# Nanobody swaps against a Glaciecola cupredoxin domain

The target is a cupredoxin domain-containing protein from Glaciecola sp.

Target sequence: MALLMGAGTVIQRITIEQHLFYPSRIYVPENSPIQLIIHNLDSTPEEFDSFALNREKVIFPNRPTIIYLPKLASGEYGFIGEYHPDTARGSLVVLPQHEYKAQQQSNSLHTQPDKGGEDVNK

Starting nanobody, numbered sequentially along the chain: QVQLVESGGGVVQPGRSLRLSCAASGSISSFHRMGWYRQAPGKQRELVASIKIASGKTNYADSVKGRFTISRDNSKNTMYLQMNSLKPEDTAVYYCYARKWIRGLGIGYDPEIYWGQGTQVTVSS

In silico complex, binder last:
């Protein structure tokens, strides 16, 4: 069945470096539970803060922190790093299932690293 | 739109106190969080203290815990930073910060951030 309840938890990995979230835009499908695994590579703590996600959690250096999220409706859910709000900003972009699948197919064809666009500039 | 104006900076000797004020041009009850950040020459801006406006819950950088106290007075639309036992390493420009969540496109919320112009605090012997 195309509507099987087999959609599992979607895991997305985020790093914090130089007070920036990498990636700064995270794509997930609607109607799947989500785990954001955040590794803080800076030497100082940061705080993931999002009203729309109803989450507020300190991200300590040198260990991963997991943010557990329920199924979400399509939309863009902003978040910031409260310790460095000018730079530590990002969005969780929840896509309808068909758009998510199309985006994943396009990304797999390019085989690009999951870092920000800064790496592609010379 | 909303403006934040700091006051109370100055030059003081180590061990002395200063009280900073941040006056908002509108109601501070519309913000979700306010705070103080500081930037010393050649360094990145860092969090000093923050306060959640609705609950009054505070957060402090480790370097200022026990010495600095953040507070607010909703009726005066003003936030304060009491800085006691000042040290030379507290020398910096201190910025008032306010943030609220606004409805973005679609169903999400985006941060809307406001900064003051800064007030200089210099602690020198």
């Amino acid at each position: 069945m195309a509507l099987l309840m087999g959609a599992g938890t979607v895991i997305q990995r985020i790093t914090i470096e130089q007070h920036l979230f990498y990636p700064s835009r995270i794509y997930v499908p609607e109607n799947s539970p989500i785990q954001l695994i955040i590794h803080n590579l800076d030497s100082t703590p940061e705080e993931f803060d999002s009203f729309a996600l109803n989450r507020e959690k300190v991200i300590f250096p040198n260990r991963p922190t997991i943010i557990y999220l329920p199924k979400l409706a399509s939309g863009e859910y902003g978040f910031i790093g409260e310790y460095h709000p000018d730079t530590a900003r990002g969005s969780l972009v929840v896509l309808p299932q068909h758009e998510y699948k199309a985006q994943q197919q396009s990304n797999s064809l390019h085989t690009q690293p999951d870092k920000g666009g800064e790496d592609v500039n010379k | 739109q909303v403006q934040l104006v700091e006051s109370g900076g100055g030059v003081v000797q180590p061990g002395r106190s200063l009280r900073l004020s941040c006056a908002a041009s509108g109601s501070i009850s519309s913000f979700h969080r306010m705070g103080w950040y500081r930037q010393a020459p050649g360094k990145q801006r860092e969090l000093v203290a923050s306060i959640k406006i609705a609950s009054g819950k505070t957060n402090y950088a480790d370097s200022v815990k026990g010495r600095f106290t953040i507070s607010r007075d909703n009726s005066k639309n003003t936030m304060y930073l009491q800085m006691n036992s000042l040290k030379p390493e507290d020398t910096a420009v201190y910025y008032c910060y306010a943030r609220k969540w606004i409805r973005g496109l679609g169903i999400g919320y985006d941060p809307e951030i406001y900064w003051g112009q800064g007030t200089q605090v210099t602690v020198s012997s």

All structures and binding outcomes here are computational estimates, and none has been measured.

## 1. Lys52Leu

In the binder's CDR2, Lys52 forms a salt bridge with target Glu56. What does Lys52Leu do?

Result: Predicted binding is reduced, so the starting design remains the current lead. Leu52 cannot be placed reliably, but losing the positive charge opposite an acidic residue is the likely cost.

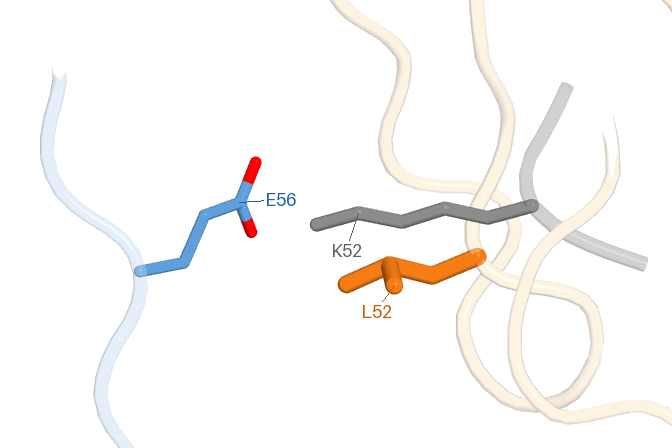
Lys52Leu beside target Glu56, with the old side chain gray, the new one orange and the target blue. Throughout, dashed lines are the polar contacts of just the one model drawn; some don't hold up in repeat predictions, and the text doesn't count them.

## 2. Ile107Ala

Binder Ile107, in CDR3, rests against target Gly75 and Tyr77. How does Ile107Ala fare?

Result: Predicted binding is improved, and this variant becomes the current lead. Ala107 makes a backbone-to-backbone hydrogen bond with target Ser74. Binder Leu105 gains contact with target Glu76, while binder Arg99 leaves target Ile80. A smaller side chain probably lets the two backbones approach.

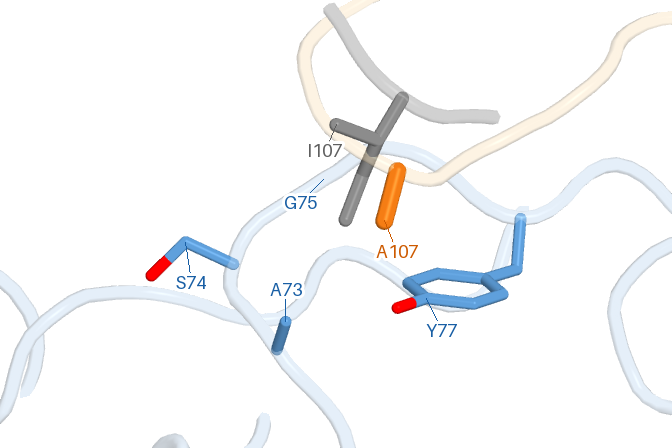
Ile107Ala with target Ala73, Ser74, Gly75 and Tyr77.

## 3. Gly106Pro

Binder Gly106, in CDR3, only brushes target Ser74 and Gly75. What follows from Gly106Pro?

Result: The swap reduces predicted binding. Pro106 finds no stable partner, binder Leu105 leaves target Glu76, and binder Tyr109 loses its backbone hydrogen bond to target Gly78. Proline's ring may restrict the loop to a less suitable shape in this setting.

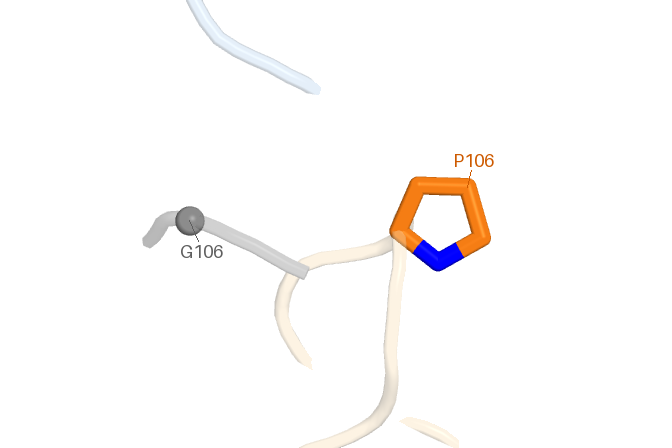
Gly106Pro, with the old binder overlaid on the new pose and no target residue near enough to draw.

## 4. Lys57Arg/Leu105Arg

Binder Lys57, in CDR2, has no lasting target contact, while Leu105 in CDR3 lies against target Glu76 and hydrogen-bonds to it, backbone to backbone. What happens with Lys57Arg/Leu105Arg?

Result: Predicted binding is improved, and both swaps join the current lead. Arg57 forms a salt bridge with target Glu56, Arg105 keeps both of leucine's interactions, and binder Ile113 meets target Arg89. Arginine's reach and charge plausibly suit this acidic surface, though neither swap can be credited alone.

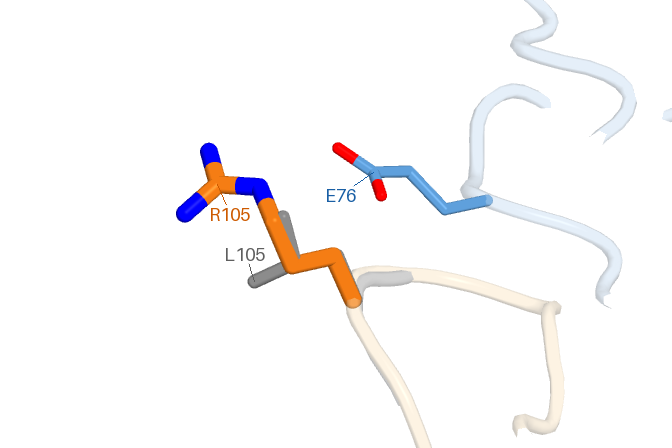
Leu105Arg beside target Glu76.

## 5. Gly108Leu

Binder Gly108, in CDR3, grazes target Ala52, Gly75, Glu76 and Tyr77. How does Gly108Leu compare with the current lead?

Result: Predicted binding is reduced. Leu108 settles against target Tyr77 and makes a backbone hydrogen bond with target Glu76, but binder Arg105 loses both its interactions with that glutamate. Binder Trp101 also leaves target Gly78. The new contacts apparently fail to repay those displaced.

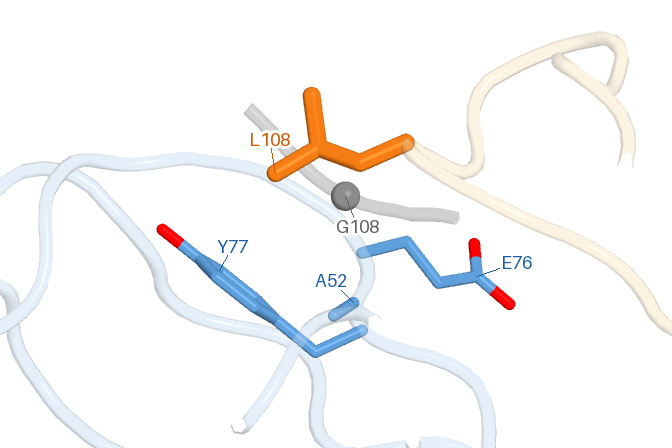
Gly108Leu with target Ala52, Glu76 and Tyr77.

## 6. Trp101Tyr/Gly106Asp

In the binder's CDR3, Trp101 spans target Asp49, Ser50, Phe51, Gly78, Phe79 and Ile80, while binder Gly106 skims target Ser74 and Gly75. What is the effect of Trp101Tyr/Gly106Asp?

Result: The pair reduces predicted binding. Of tryptophan's partners, Tyr101 keeps only target Phe51, and Asp106 touches as lightly as glycine. Binder Arg105 and Ala107 lose their backbone hydrogen bonds, although binder Leu47 and Asn59 gain hydrogen bonds to target Tyr83 and Glu47, respectively. The smaller ring, the added negative charge or lost flexibility could each be responsible.

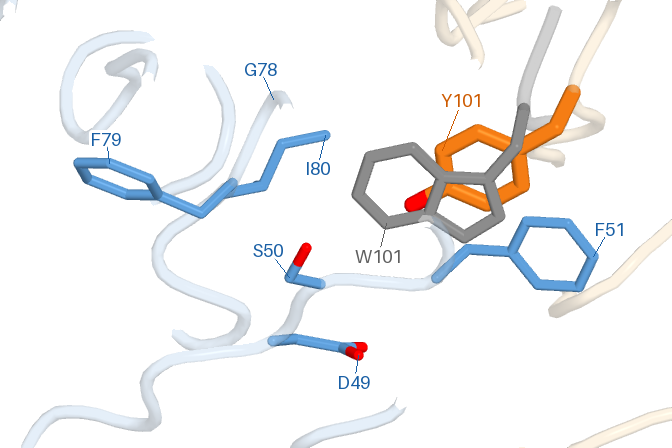
Trp101Tyr with target Asp49, Ser50, Phe51, Gly78, Phe79 and Ile80.

## 7. Gly106Pro beside Arg105

Binder Gly106 still brushes target Ser74 and Gly75, but the current lead now carries Arg57 and Arg105. What does Gly106Pro do here?

Result: Once again, predicted binding is reduced. Pro106 holds no lasting contact, and the backbone hydrogen bonds from binder Arg105 and Ala107 to target Glu76 and Ser74 disappear. That pairing seems to depend on a shape that glycine allows.

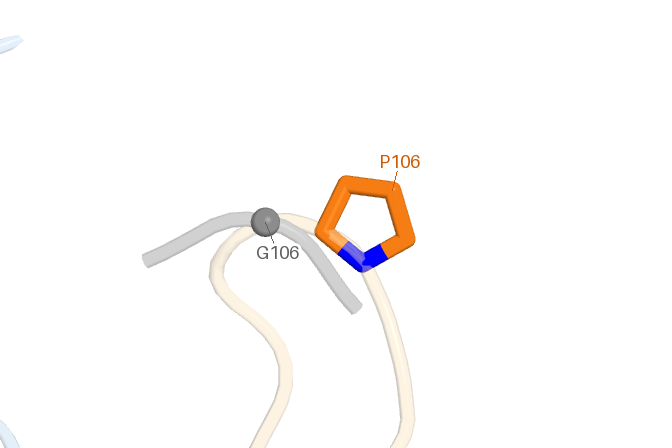
Gly106Pro, with the earlier binder superimposed on the new pose and no target residue within drawing range.

## 8. Ala107Ile

The backbone of binder Ala107 hydrogen-bonds to that of target Ser74. What happens when Ala107Ile restores the starting residue?

Result: The reversal reduces predicted binding. Ile107 lies against target Ala73, Gly75 and Tyr77, but the bond to target Ser74 goes, as do those from binder Arg105 to target Glu76 and binder Gln44 to target His19. As in variant 2, close backbone pairing appears more valuable here than side-chain bulk.

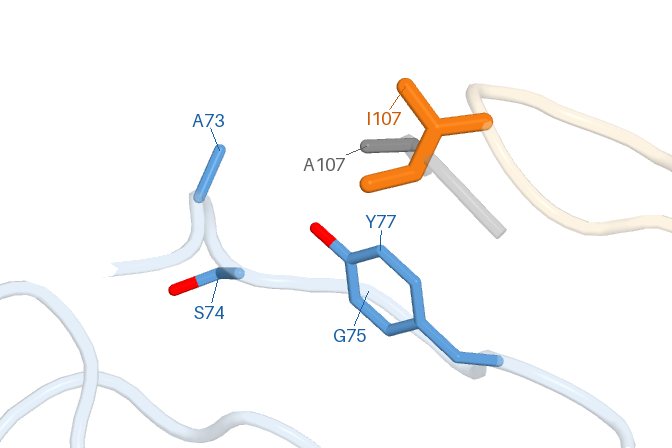
Ala107Ile with target Ala73, Ser74, Gly75 and Tyr77.

## 9. Ile102Val

Binder Ile102 sits in CDR3 without a consistent target contact. How does Ile102Val fare?

Result: Predicted binding is essentially unchanged, and the current lead keeps isoleucine. Val102 has no regular partner either, so trimming a carbon probably removes nothing the interface uses.

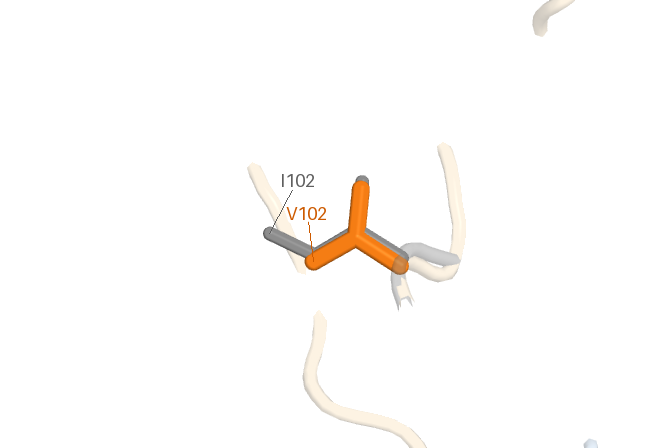
Ile102Val, with no target residue close enough to show.

## 10. His32Trp

In the binder's CDR1, His32 leans on target Phe51. What does His32Trp do?

Result: Predicted binding is greatly reduced. Trp32 still meets target Phe51, while binder Ile113 leaves target Arg89 and binder Arg99 reaches target Ile80. The larger ring may fit poorly, but these contacts do not explain so large a drop.

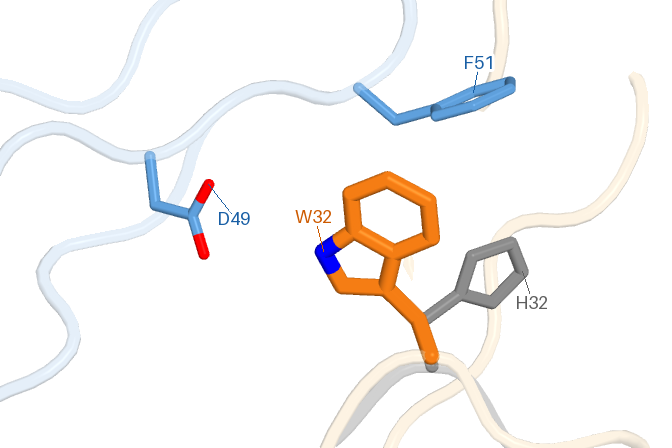
His32Trp with target Asp49 and Phe51.

## 11. Gly106Pro/Gly108Leu

Binder Gly106 lightly touches target Ser74 and Gly75, and binder Gly108 grazes target Ala52 and Gly75 through Tyr77. What comes of Gly106Pro/Gly108Leu?

Result: Predicted binding is about unchanged, and the current lead stays. Pro106 and binder Ala107 now rest on target Glu76, while Leu108 bonds to its backbone and contacts target Tyr77. Binder Arg105 loses its backbone bond, and binder Arg45 its salt bridge to target Asp86. Each swap is unfavorable alone, so together they may support an alternative loop arrangement.

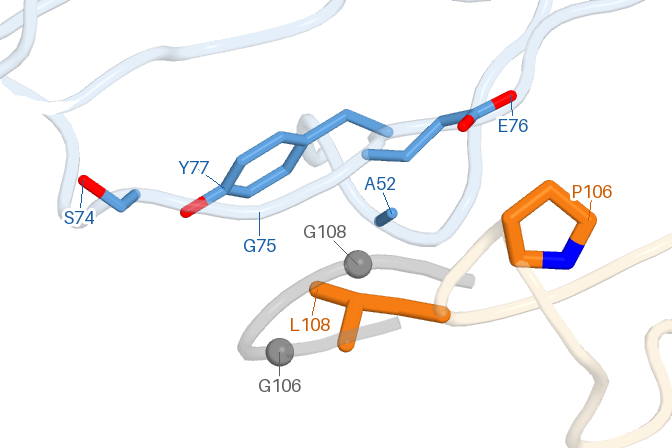
Gly106Pro/Gly108Leu with target Ala52, Ser74, Gly75, Glu76 and Tyr77.

## 12. Gly106Glu

Binder Gly106 makes only glancing contact with target Ser74 and Gly75. How does Gly106Glu compare?

Result: This swap sharply reduces predicted binding. Glu106 presses on target Gly75, but binder Arg105 loses its hold on target Glu76, and binder Trp101 leaves target Gly78. Altered loop geometry and repulsion from target Glu76 are both plausible causes.

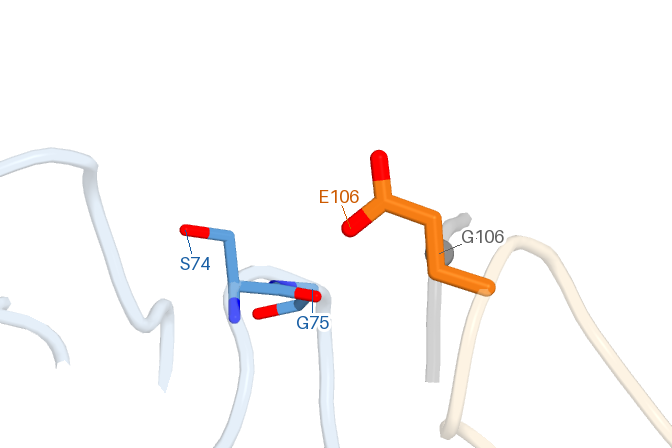
Gly106Glu with target Ser74 and Gly75.

## 13. Tyr97Val

At the base of the binder's CDR3, Tyr97 sits against target Pro85. What follows from Tyr97Val?

Result: Predicted binding is reduced by a wide margin. Val97 keeps no stable target contact, and binder Arg105 and Ala107 lose their backbone hydrogen bonds. Aromatic rings stack well on proline, and valine is probably too short to provide that anchor.

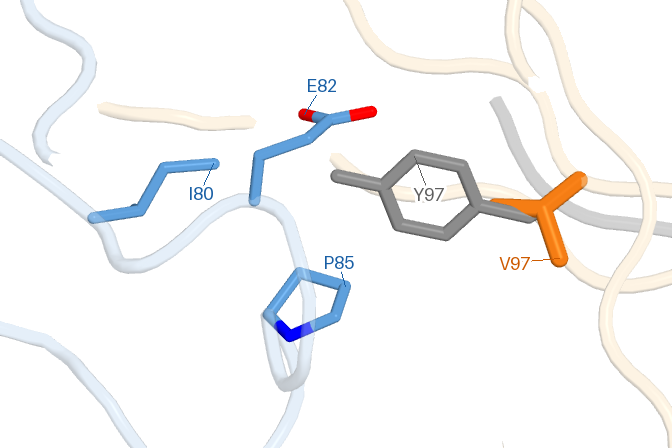
Tyr97Val with target Ile80, Glu82 and Pro85.

## 14. Tyr109Val

Binder Tyr109, in CDR3, nestles against target Phe51 and Ala52 and makes backbone hydrogen bonds with target Glu76 and Gly78. What does Tyr109Val do?

Result: A large reduction in predicted binding follows. Val109 retains target Ala52 and Gly78 but loses target Phe51 and the bond to target Glu76. The aromatic ring likely covers a hydrophobic patch while helping to align the backbone.

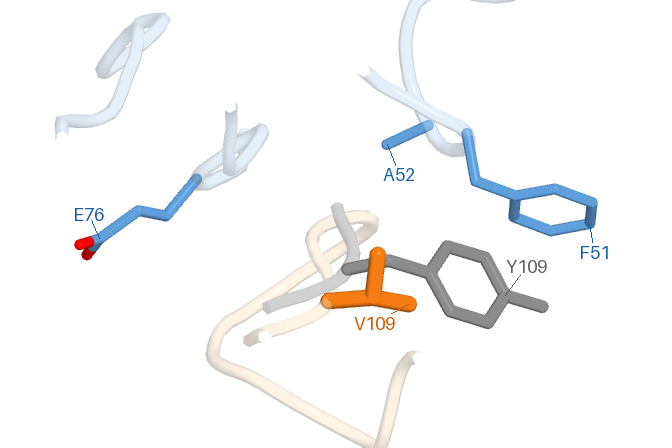
Tyr109Val with target Phe51, Ala52 and Glu76.

## 15. Arg99Leu

Binder Arg99, in CDR3, forms salt bridges with target Asp49 and Glu82. How does Arg99Leu fare?

Result: Predicted binding is improved, making this variant the current lead. Leu99 gives up the bridges and only grazes target Ile80, and binder Ile113 leaves target Arg89, so the contacts do not explain the gain. Binder Arg33 pairs with the same acids, and a second arginine there may be redundant or costly to bury.

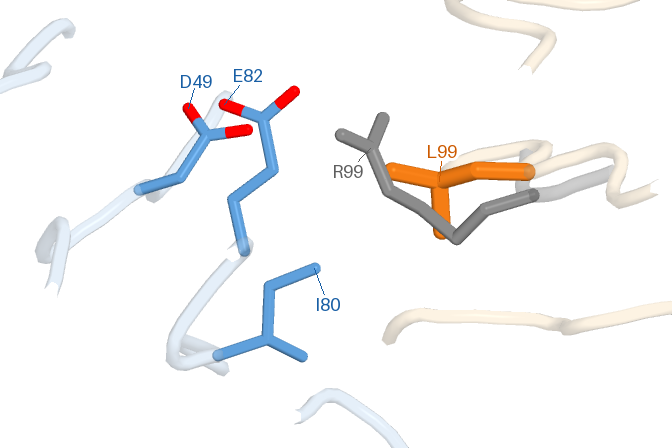
Arg99Leu with target Asp49, Ile80 and Glu82.

## 16. Ala107Phe

Binder Ala107 shares a backbone hydrogen bond with target Ser74. What is the effect of Ala107Phe?

Result: Predicted binding is strongly reduced. Phe107 contacts target Ala73, but the bond to target Ser74 is lost, and binder Arg105 and Tyr109 lose theirs to target Glu76. Like isoleucine, the bulky ring probably holds the backbones apart.

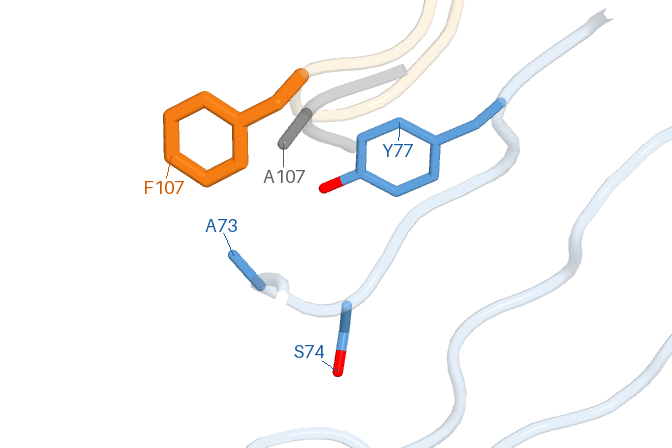
Ala107Phe with target Ala73, Ser74 and Tyr77.

## What this target wants from a binder

The best design overall is variant 15, carrying Lys57Arg/Arg99Leu/Leu105Arg/Ile107Ala. Its predicted binding is greatly improved over the start, and its interface is modelled with confidence.

Final sequence: QVQLVESGGGVVQPGRSLRLSCAASGSISSFHRMGWYRQAPGKQRELVASIKIASGRTNYADSVKGRFTISRDNSKNTMYLQMNSLKPEDTAVYYCYALKWIRGRGAGYDPEIYWGQGTQVTVSS

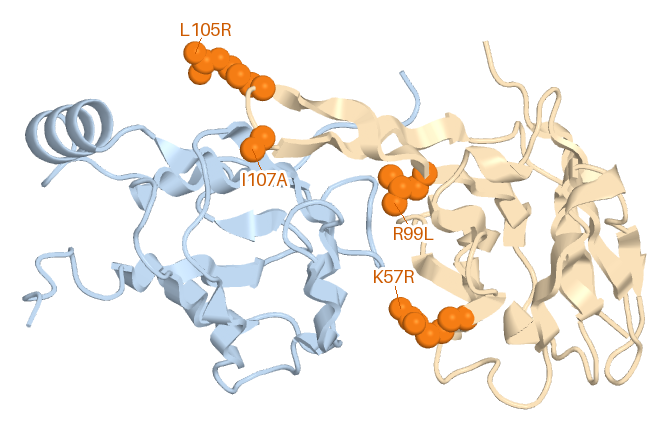
The final complex, with the target pale blue, the binder pale orange and the side chains of Lys57Arg/Arg99Leu/Leu105Arg/Ile107Ala as orange spheres.

The predictions favor positive side chains facing target Asp49, Glu56 and Glu82, supplied by binder Arg33, Lys52 and Arg57, although Arg57 is tested only alongside Arg105. Not every salt bridge helps, since binder position 99 does better with leucine.

They also favor aromatic anchors: binder Tyr97 on target Pro85, binder Tyr109 on target Phe51 and Ala52, and probably the broad ring of binder Trp101. The binder's framework adds contacts that no swap tests, with Tyr37, Leu47 and Trp115 around target Tyr83 and Pro85, and binder Arg45 paired with target Asp86.

In CDR3, the modelled preference is for small residues at binder positions 106 to 108, which seem to let the loop pair with the backbone of target Ser74, Glu76 and Gly78. The predictions argue against bulk at 107, glutamate at 106 and replacing either glycine alone, while Pro106 with Leu108 merely breaks even. They also disfavor valine at binder positions 97 and 109, leucine at 52 and tryptophan at 32.